# Tuning a nanobody against CDP-glucose 4,6-dehydratase

The surface this nanobody covers, on CDP-glucose 4,6-dehydratase from Candidatus Accumulibacter, is a patch of strands flanked by helices and loops, mixing arginines with hydrophobic side chains. Structures and outcomes here are all computed, with no binding measured.

Target sequence: MEELVIQPAFWKDRRVLLTGHTGFKGSWLAMWLQSMGARVVGYALPPSTQPNLFELAGLARQMVSILADIRDPERLRRAFTDHPPEVVFHLAAQARINLFCP

Starting nanobody: QVQLQESGGGLEQAGDSLRLSCAASGLTFSWAPMGWFRQAPGKEREFVAYISYSGASTYYTNSVKGRFTISRDNAKNTVYLQMNSLKPEDTAVYYCARSNTIDDYEDESTYSYWGQGTQVTVSS

Computed backbone of the complex, before any changes:
């Protein structure tokens, strides 16, 4: 099965903003992207489960982690202004359509 | 691993100016905010200044507002602290550090990597 080739070099030094990084899938994605050399900033509510991968992996000390609600447009705007990304992964369950229609 | 090296410290007279530099060596300056802290003799290390990666957000402790300016040059992987109108109470070892957050930037526990420090001494 070689229809899609993973390109780790594409991610080296890539600036990535990841919403939902405190969730299970988001935490795995953050670790995977960092393992390929990406520079990841996370934006999400605090983790909602115990135990959770975000805390067990110690991600708050490994990356820039913004614990905030994506429904706060001023806080989200500041995150983009302070850390302008090249790529955005949007995994947060509370995503509103107006975040993609400025 | 990120390594941070401060430079530019020295002996100054009150009222003089001094610019500190913090160079990241090795891998990356990284896509991260940076801060300056200082520790005076016999005191706990205290927050001085913070700058976001883009430079769009800066914050200062009250005692240095209007006198100190933090800036950064991402092409050179360097952060600066311009210190004007120096006072004897500015005497301290100054540390730069890499922040993990945009919140709680005054809390040193939110910083992962620290330089070795540079001495600034201000005589009256």
């Amino acid at each position: 099965m070689e229809e899609l080739v993973i390109q780790p070099a594409f991610w080296k030094d890539r600036r990535v903003l990841l919403t939902g990084h405190t969730g299970f899938k988001g935490s795995w994605l953050a670790m995977w992207l960092q393992s390929m050399g990406a520079r990841v900033v996370g934006y999400a509510l605090p983790p909602s489960t115990q135990p959770n991968l975000f805390e067990l992996a110690g991600l708050a000390r490994q990356m820039v982690s913004i614990l905030a609600d994506i429904r706060d447009p001023e806080r989200l705007r500041r995150a983009f202004t302070d850390h302008p990304p090249e790529v955005v992964f949007h995994l947060a369950a509370q995503a509103r359509i107006n975040l993609f229609c400025p | 691993q990120v390594q941070l090296q401060e430079s530019g410290g020295g002996l100054e007279q009150a009222g003089d100016s001094l610019r500190l530099s913090c160079a990241a060596s090795g891998l990356t300056f990284s896509w991260a905010p940076m801060g300056w802290f200082r520790q005076a003799p016999g005191k706990e290390r205290e927050f001085v200044a913070y700058i976001s990666y883009s430079g769009a957000s800066t914050y200062y402790t009250n005692s240095v507002k209007g006198r100190f300016t933090i800036s950064r040059d991402n092409a050179k992987n360097t952060v600066y602290l311009q210190m004007n109108s120096l006072k004897p109470e500015d005497t301290a070892v100054y540390y730069c550090a890499r922040s993990n957050t945009i919140d709680d930037y005054e809390d040193e526990s939110t910083y992962s990597y620290w330089g070795q420090g540079t001495q600034v001494t201000v005589s009256s």

Numbering is sequential along each chain, not an antibody scheme. Initially, the binder's W31 in CDR1 lies across the target's strands, and CDR2 serines hydrogen-bond to target D82. In CDR3, N100 pairs backbones with target S65, I102 meets target I66, and D103 reaches target R75. Each step makes a substitution in the running best.

## Step 1: Y113H

Y113H is predicted to leave the binder about as potent as the running best. Neither ring makes steady target contact from this CDR3 position, which probably explains the indifference. Binder W31 picks up target P84 without apparent benefit, and Y113 stays.

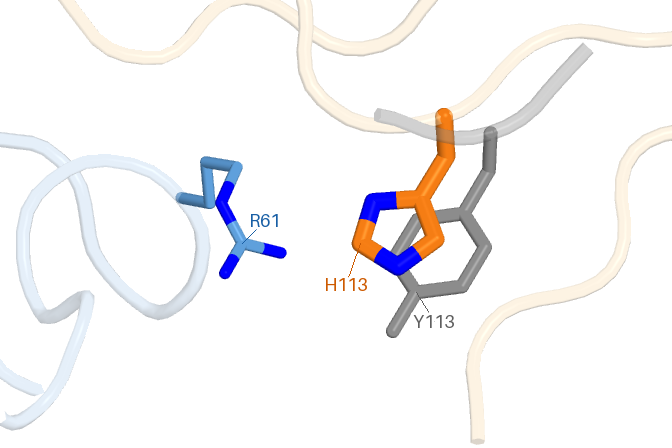
Y113H near target R61, with the old side chain gray, the new one orange and target residues blue. Throughout, dashed lines are the polar contacts of just the one model drawn; only those that persist from model to model count as bonds in the text.

## Step 2: D103Y

Per the model, D103Y probably impairs recognition of the target. The CDR3 aspartate forms a salt bridge with target R75, which a bulky, neutral tyrosine cannot reproduce. The variant has no reliable docked position, so D103 is retained.

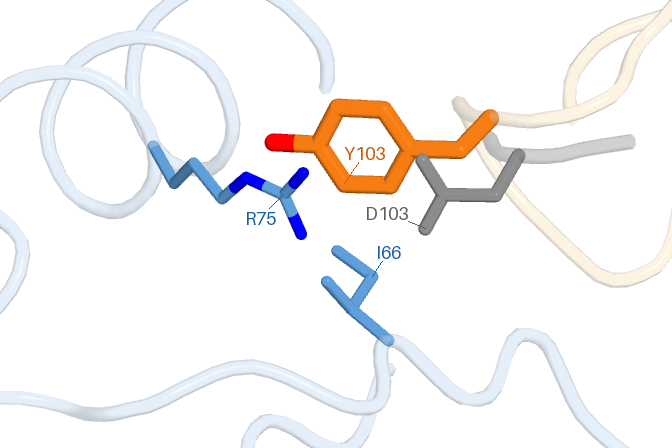
D103Y with target I66 and R75.

## Step 3: S30T

One would expect the S30T variant to bind about as tightly as the running best. In CDR1, serine only grazes target R39, while threonine hydrogen-bonds to it. That bond may merely replace one to water, and the substitution is not kept.

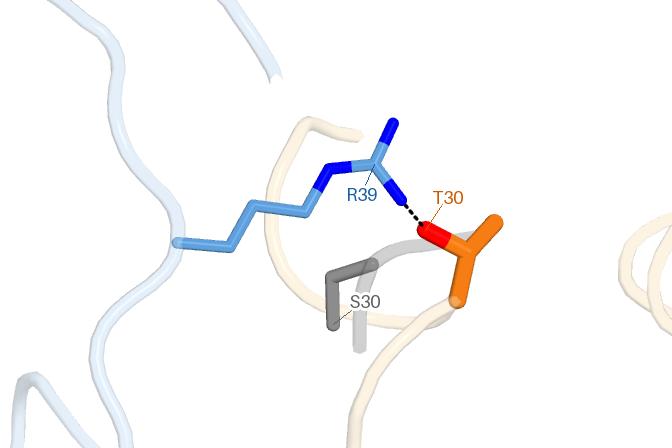
S30T beside target R39.

## Step 4: P33S

P33S may render the binder far less potent, according to the prediction. This CDR1 proline rests against target H83, whereas the serine variant cannot be placed with confidence. Proline plausibly supplies both a nonpolar surface and a backbone restraint that serine lacks. It stays.

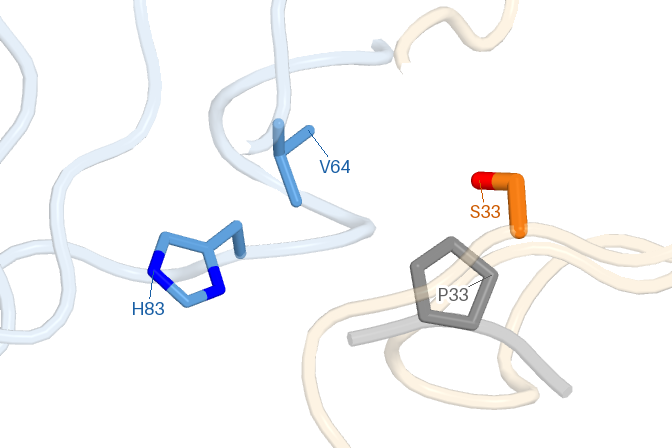
P33S with target V64 and H83.

## Step 5: S109N

Per the model, S109N probably leaves recognition intact. The CDR3 serine just brushes target R61, and asparagine finds no lasting partner, so little seems at stake. The running best is unchanged.

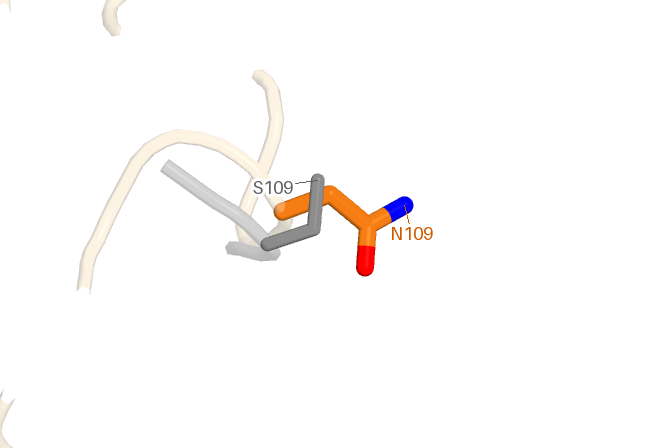
S109N, with no target residue close enough to draw.

## Step 6: S109G

One would expect S109G to bind about as tightly as the running best. Glycine gives up the faint touch on target R61, while binder N100 gains a hydrogen bond to the backbone of target A60. The side chain at 109 looks dispensable, but with nothing gained overall, serine remains.

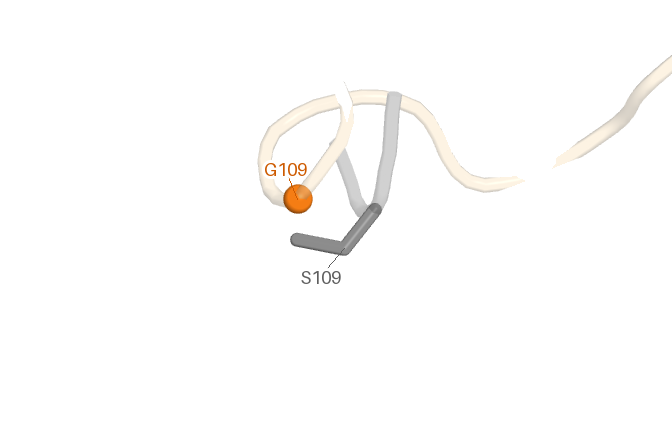
S109G, with no target residue within drawing range.

## Step 7: Y53H

Y53H is predicted to make the binder much less potent. The CDR2 tyrosine only skims target D82 and H83, yet histidine leaves the model without a convincing complex. Such light contacts do not explain so large a loss, though the larger ring might support the loop's shape. Y53 stays.

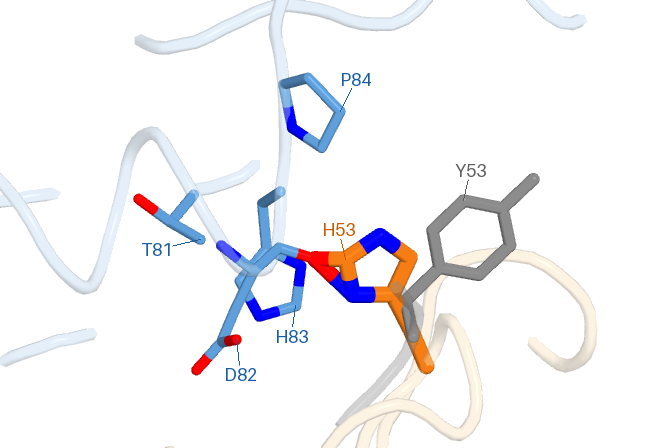
Y53H with target T81, D82, H83 and P84.

## Step 8: D103G

Per the model, D103G probably impairs recognition severely. Glycine removes the carboxylate that pairs with target R75, and no dependable binding mode emerges. Since both a large and a tiny replacement fare badly, lost charge is the likely common cause, perhaps compounded here by a floppier CDR3. D103 is kept.

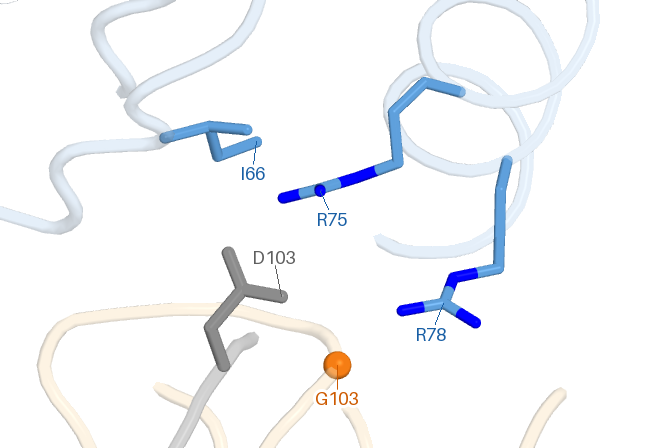
D103G with target I66, R75 and R78.

## Step 9: W31Y

One would expect the W31Y variant to bind more tightly than the running best. Tryptophan covers target R15, V16, R39, V40, V41, H83 and P85. Tyrosine loses V16 and V40 in this model, but adds P84 and a hydrogen bond to the H83 backbone. Binder L27 also settles against target R39, and binder Y53 against target R15 and H83.

The smaller ring apparently preserves the main packing, adds a polar anchor and lets its neighbours close in. W31Y is carried forward.

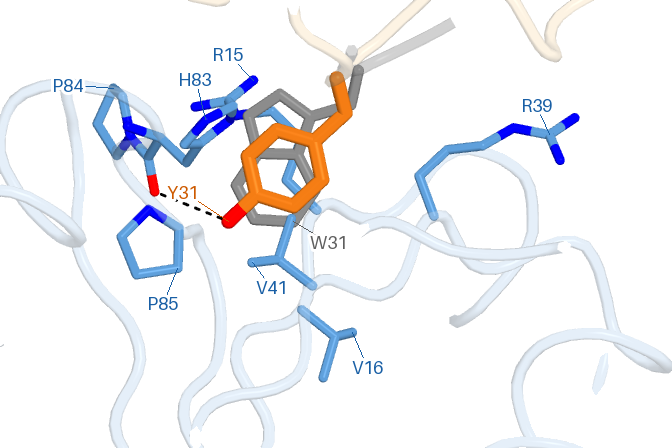
W31Y among target R15, V16, R39, V41, H83, P84 and P85.

## Step 10: S112Y

S112Y may render the binder more potent, going by the prediction. The CDR3 serine hydrogen-bonds to the backbone of target R61, whereas tyrosine lies against that residue. Binder N100 and Y113 now make hydrogen bonds to the R61 backbone, and N100 also meets target M63, although binder L27 slips off target R39.

An aromatic face suits arginine's long, flat-ended side chain and may help seat the loop. S112Y joins the running best.

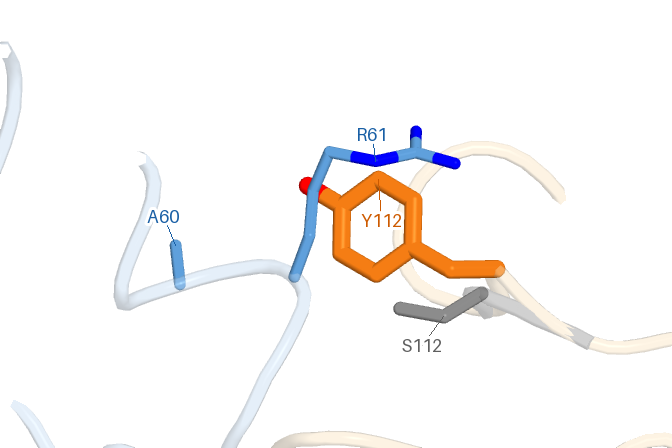
S112Y with target A60 and R61.

## Step 11: I102R

Per the model, I102R probably weakens recognition drastically. The CDR3 isoleucine contacts target I66 and R78, with its backbone hydrogen-bonded to R78. The arginine variant has no trustworthy placement, plausibly because it brings a long, positive side chain to a hydrophobic spot beside target arginines. It is dropped.

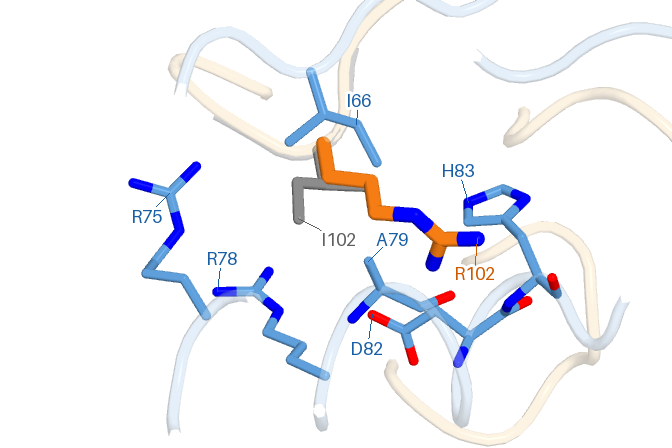
I102R laid onto the earlier design's pose, with target I66, R75, R78, A79, D82 and H83.

## Step 12: I102P

One would expect I102P to bind more tightly than the running best. Proline gives up isoleucine's contacts with target R78 but keeps I66 and adds V64, while binder L27 returns to target R39. A compact nonpolar ring seems to fit these strand residues and may also stiffen CDR3. I102P is adopted.

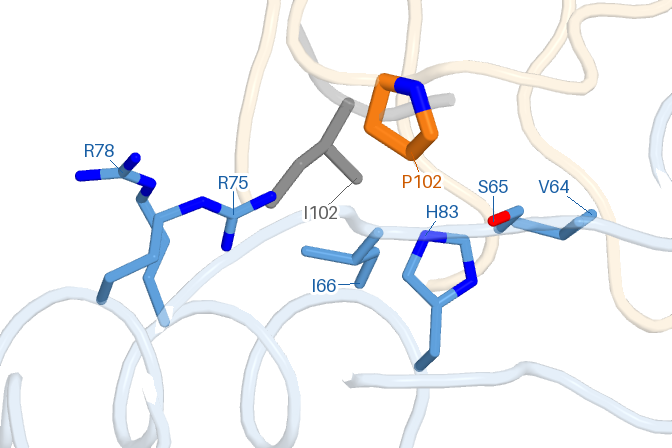
I102P with target V64, S65, I66, R75, R78 and H83.

## Step 13: Y112S

The reversion Y112S is predicted to render the binder far less potent. Serine recovers its hydrogen bond to the target R61 backbone but forfeits tyrosine's packing against A60 and R61. Binder N100 loses its R61 hydrogen bond and M63 contact, and binder L27 leaves target R39.

A new bond from binder Y31 to the target P84 backbone does not compensate. Tyrosine appears to organize contacts beyond its own, and it stays.

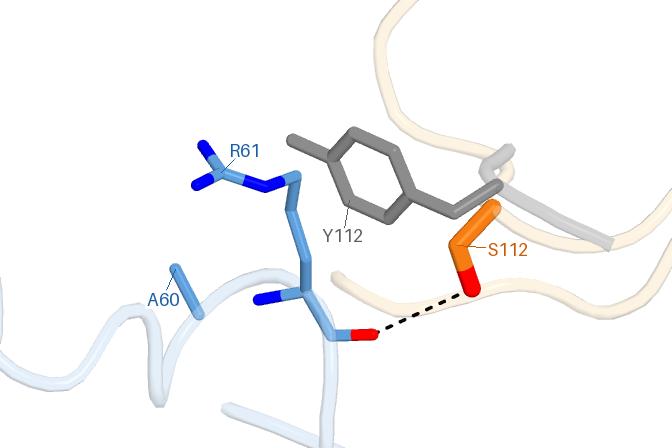
Y112S with target A60 and R61.

## Step 14: Y112W

Per the model, Y112W probably impairs recognition. Tryptophan still leans on target R61 but misses A60. Binder L27, Y31 and N100 also lose their packing with target R39, P84 and M63, respectively. The bigger ring may shift the binder's seating, so being aromatic seems insufficient. Y112 is retained.

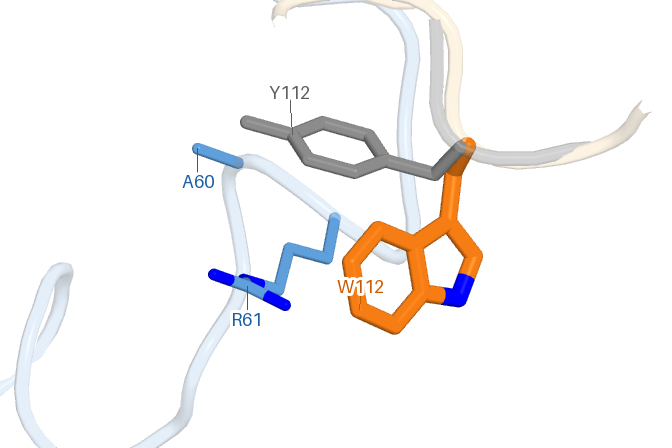
Y112W with target A60 and R61.

## Step 15: Y53R

One would expect Y53R to bind far more weakly than the running best. Tyrosine by now nestles against target R15, H83 and P84, and the arginine variant yields no credible complex. Repulsion from R15 could contribute, but histidine also fares badly here, suggesting a need for tyrosine's own shape. Y53 remains.

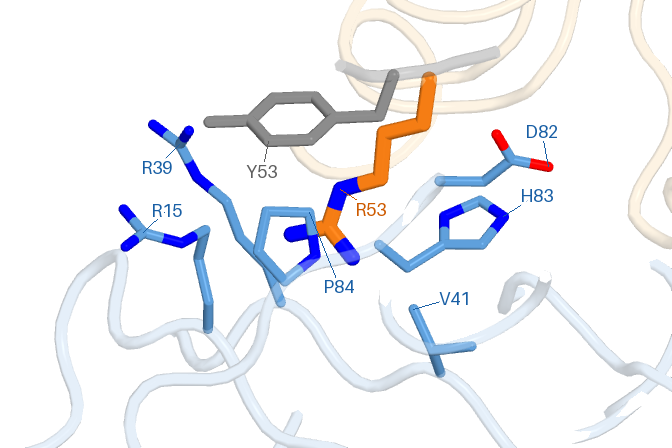
Y53R with target R15, R39, V41, D82, H83 and P84.

## Step 16: P102V

P102V may render the binder less potent, by the model's estimate. Valine holds target I66 but loses V64, and binder L27 disengages from target R39. Like isoleucine, valine is hydrophobic yet trails proline, which points to the ring's shape or rigidity. P102 stays.

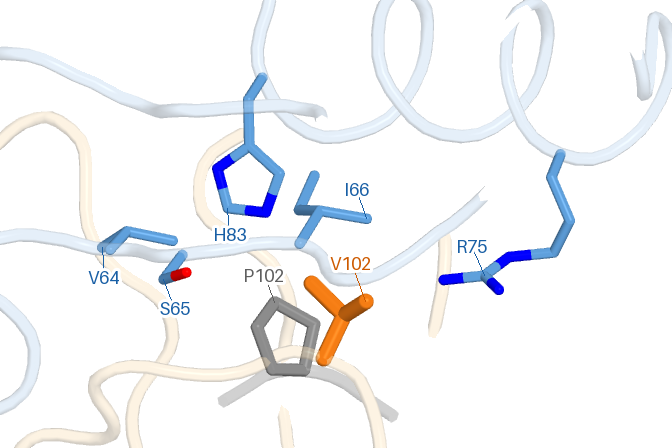
P102V with target V64, S65, I66, R75 and H83.

## Step 17: D103S

Per the model, D103S probably impairs recognition. Aspartate now forms salt bridges with target R75 and R78, while serine barely reaches L67 and R75. Binder S57 gains a hydrogen bond to target R78, but binder N100 loses target M63. A neutral hydroxyl seems a poor stand-in for the charge, so D103 is kept.

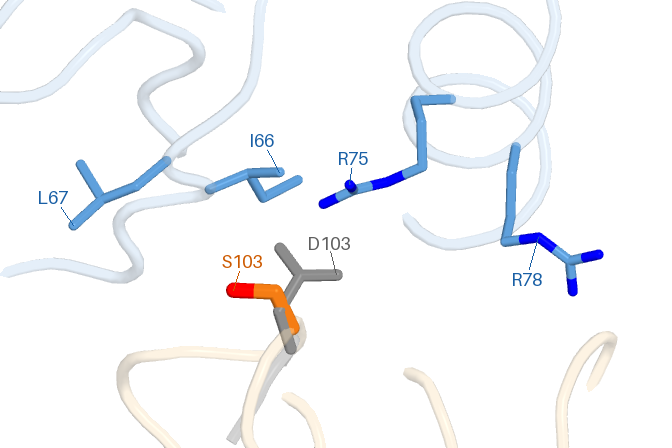
D103S with target I66, L67, R75 and R78.

## Step 18: T28S

One would expect T28S to bind about as tightly as the running best. Neither side chain at this CDR1 position holds a steady target contact, so losing a methyl group presumably matters little. T28 stays.

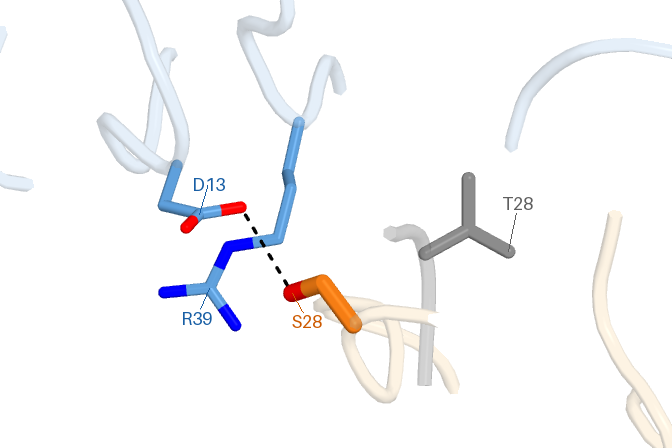
T28S with target D13 and R39, the old binder laid onto the new pose.

## The overall best

The best design is W31Y/I102P/S112Y, reached at step 12. Its interface is modelled with confidence, and it is predicted to bind far better than the starting nanobody.

Final sequence: QVQLQESGGGLEQAGDSLRLSCAASGLTFSYAPMGWFRQAPGKEREFVAYISYSGASTYYTNSVKGRFTISRDNAKNTVYLQMNSLKPEDTAVYYCARSNTPDDYEDESTYYYWGQGTQVTVSS

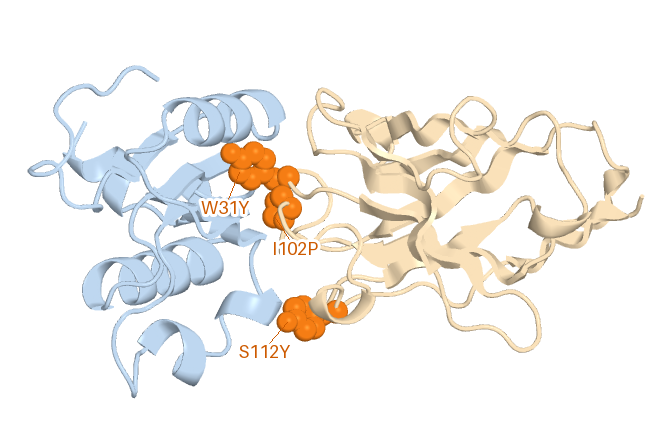
The final complex, with the target pale blue, the binder pale orange and side chains that differ from the start as orange spheres.

## What this target wants

The predictions favor tyrosine at binder position 31, spanning the target's strands and bonding to its H83 backbone, with P33 and Y53 also closing around target H83. In CDR3, they favor proline at 102 against target V64 and I66, a negative charge at 103 for target R75 and R78, and tyrosine at 112 against target A60 and R61. Binder S52, S54 and S57 bond to target D82, and binder N100 to the target's backbone, though these positions go untested.

The predictions argue against arginine at 53 or 102, histidine at 53, serine at 33, neutral residues at 103, and either serine or tryptophan at 112. The substitutions tried at 28, 30, 109 and 113 make little difference. Overall, the model prefers well-fitted rings and a complementary charge to extra bulk or an isolated hydrogen bond.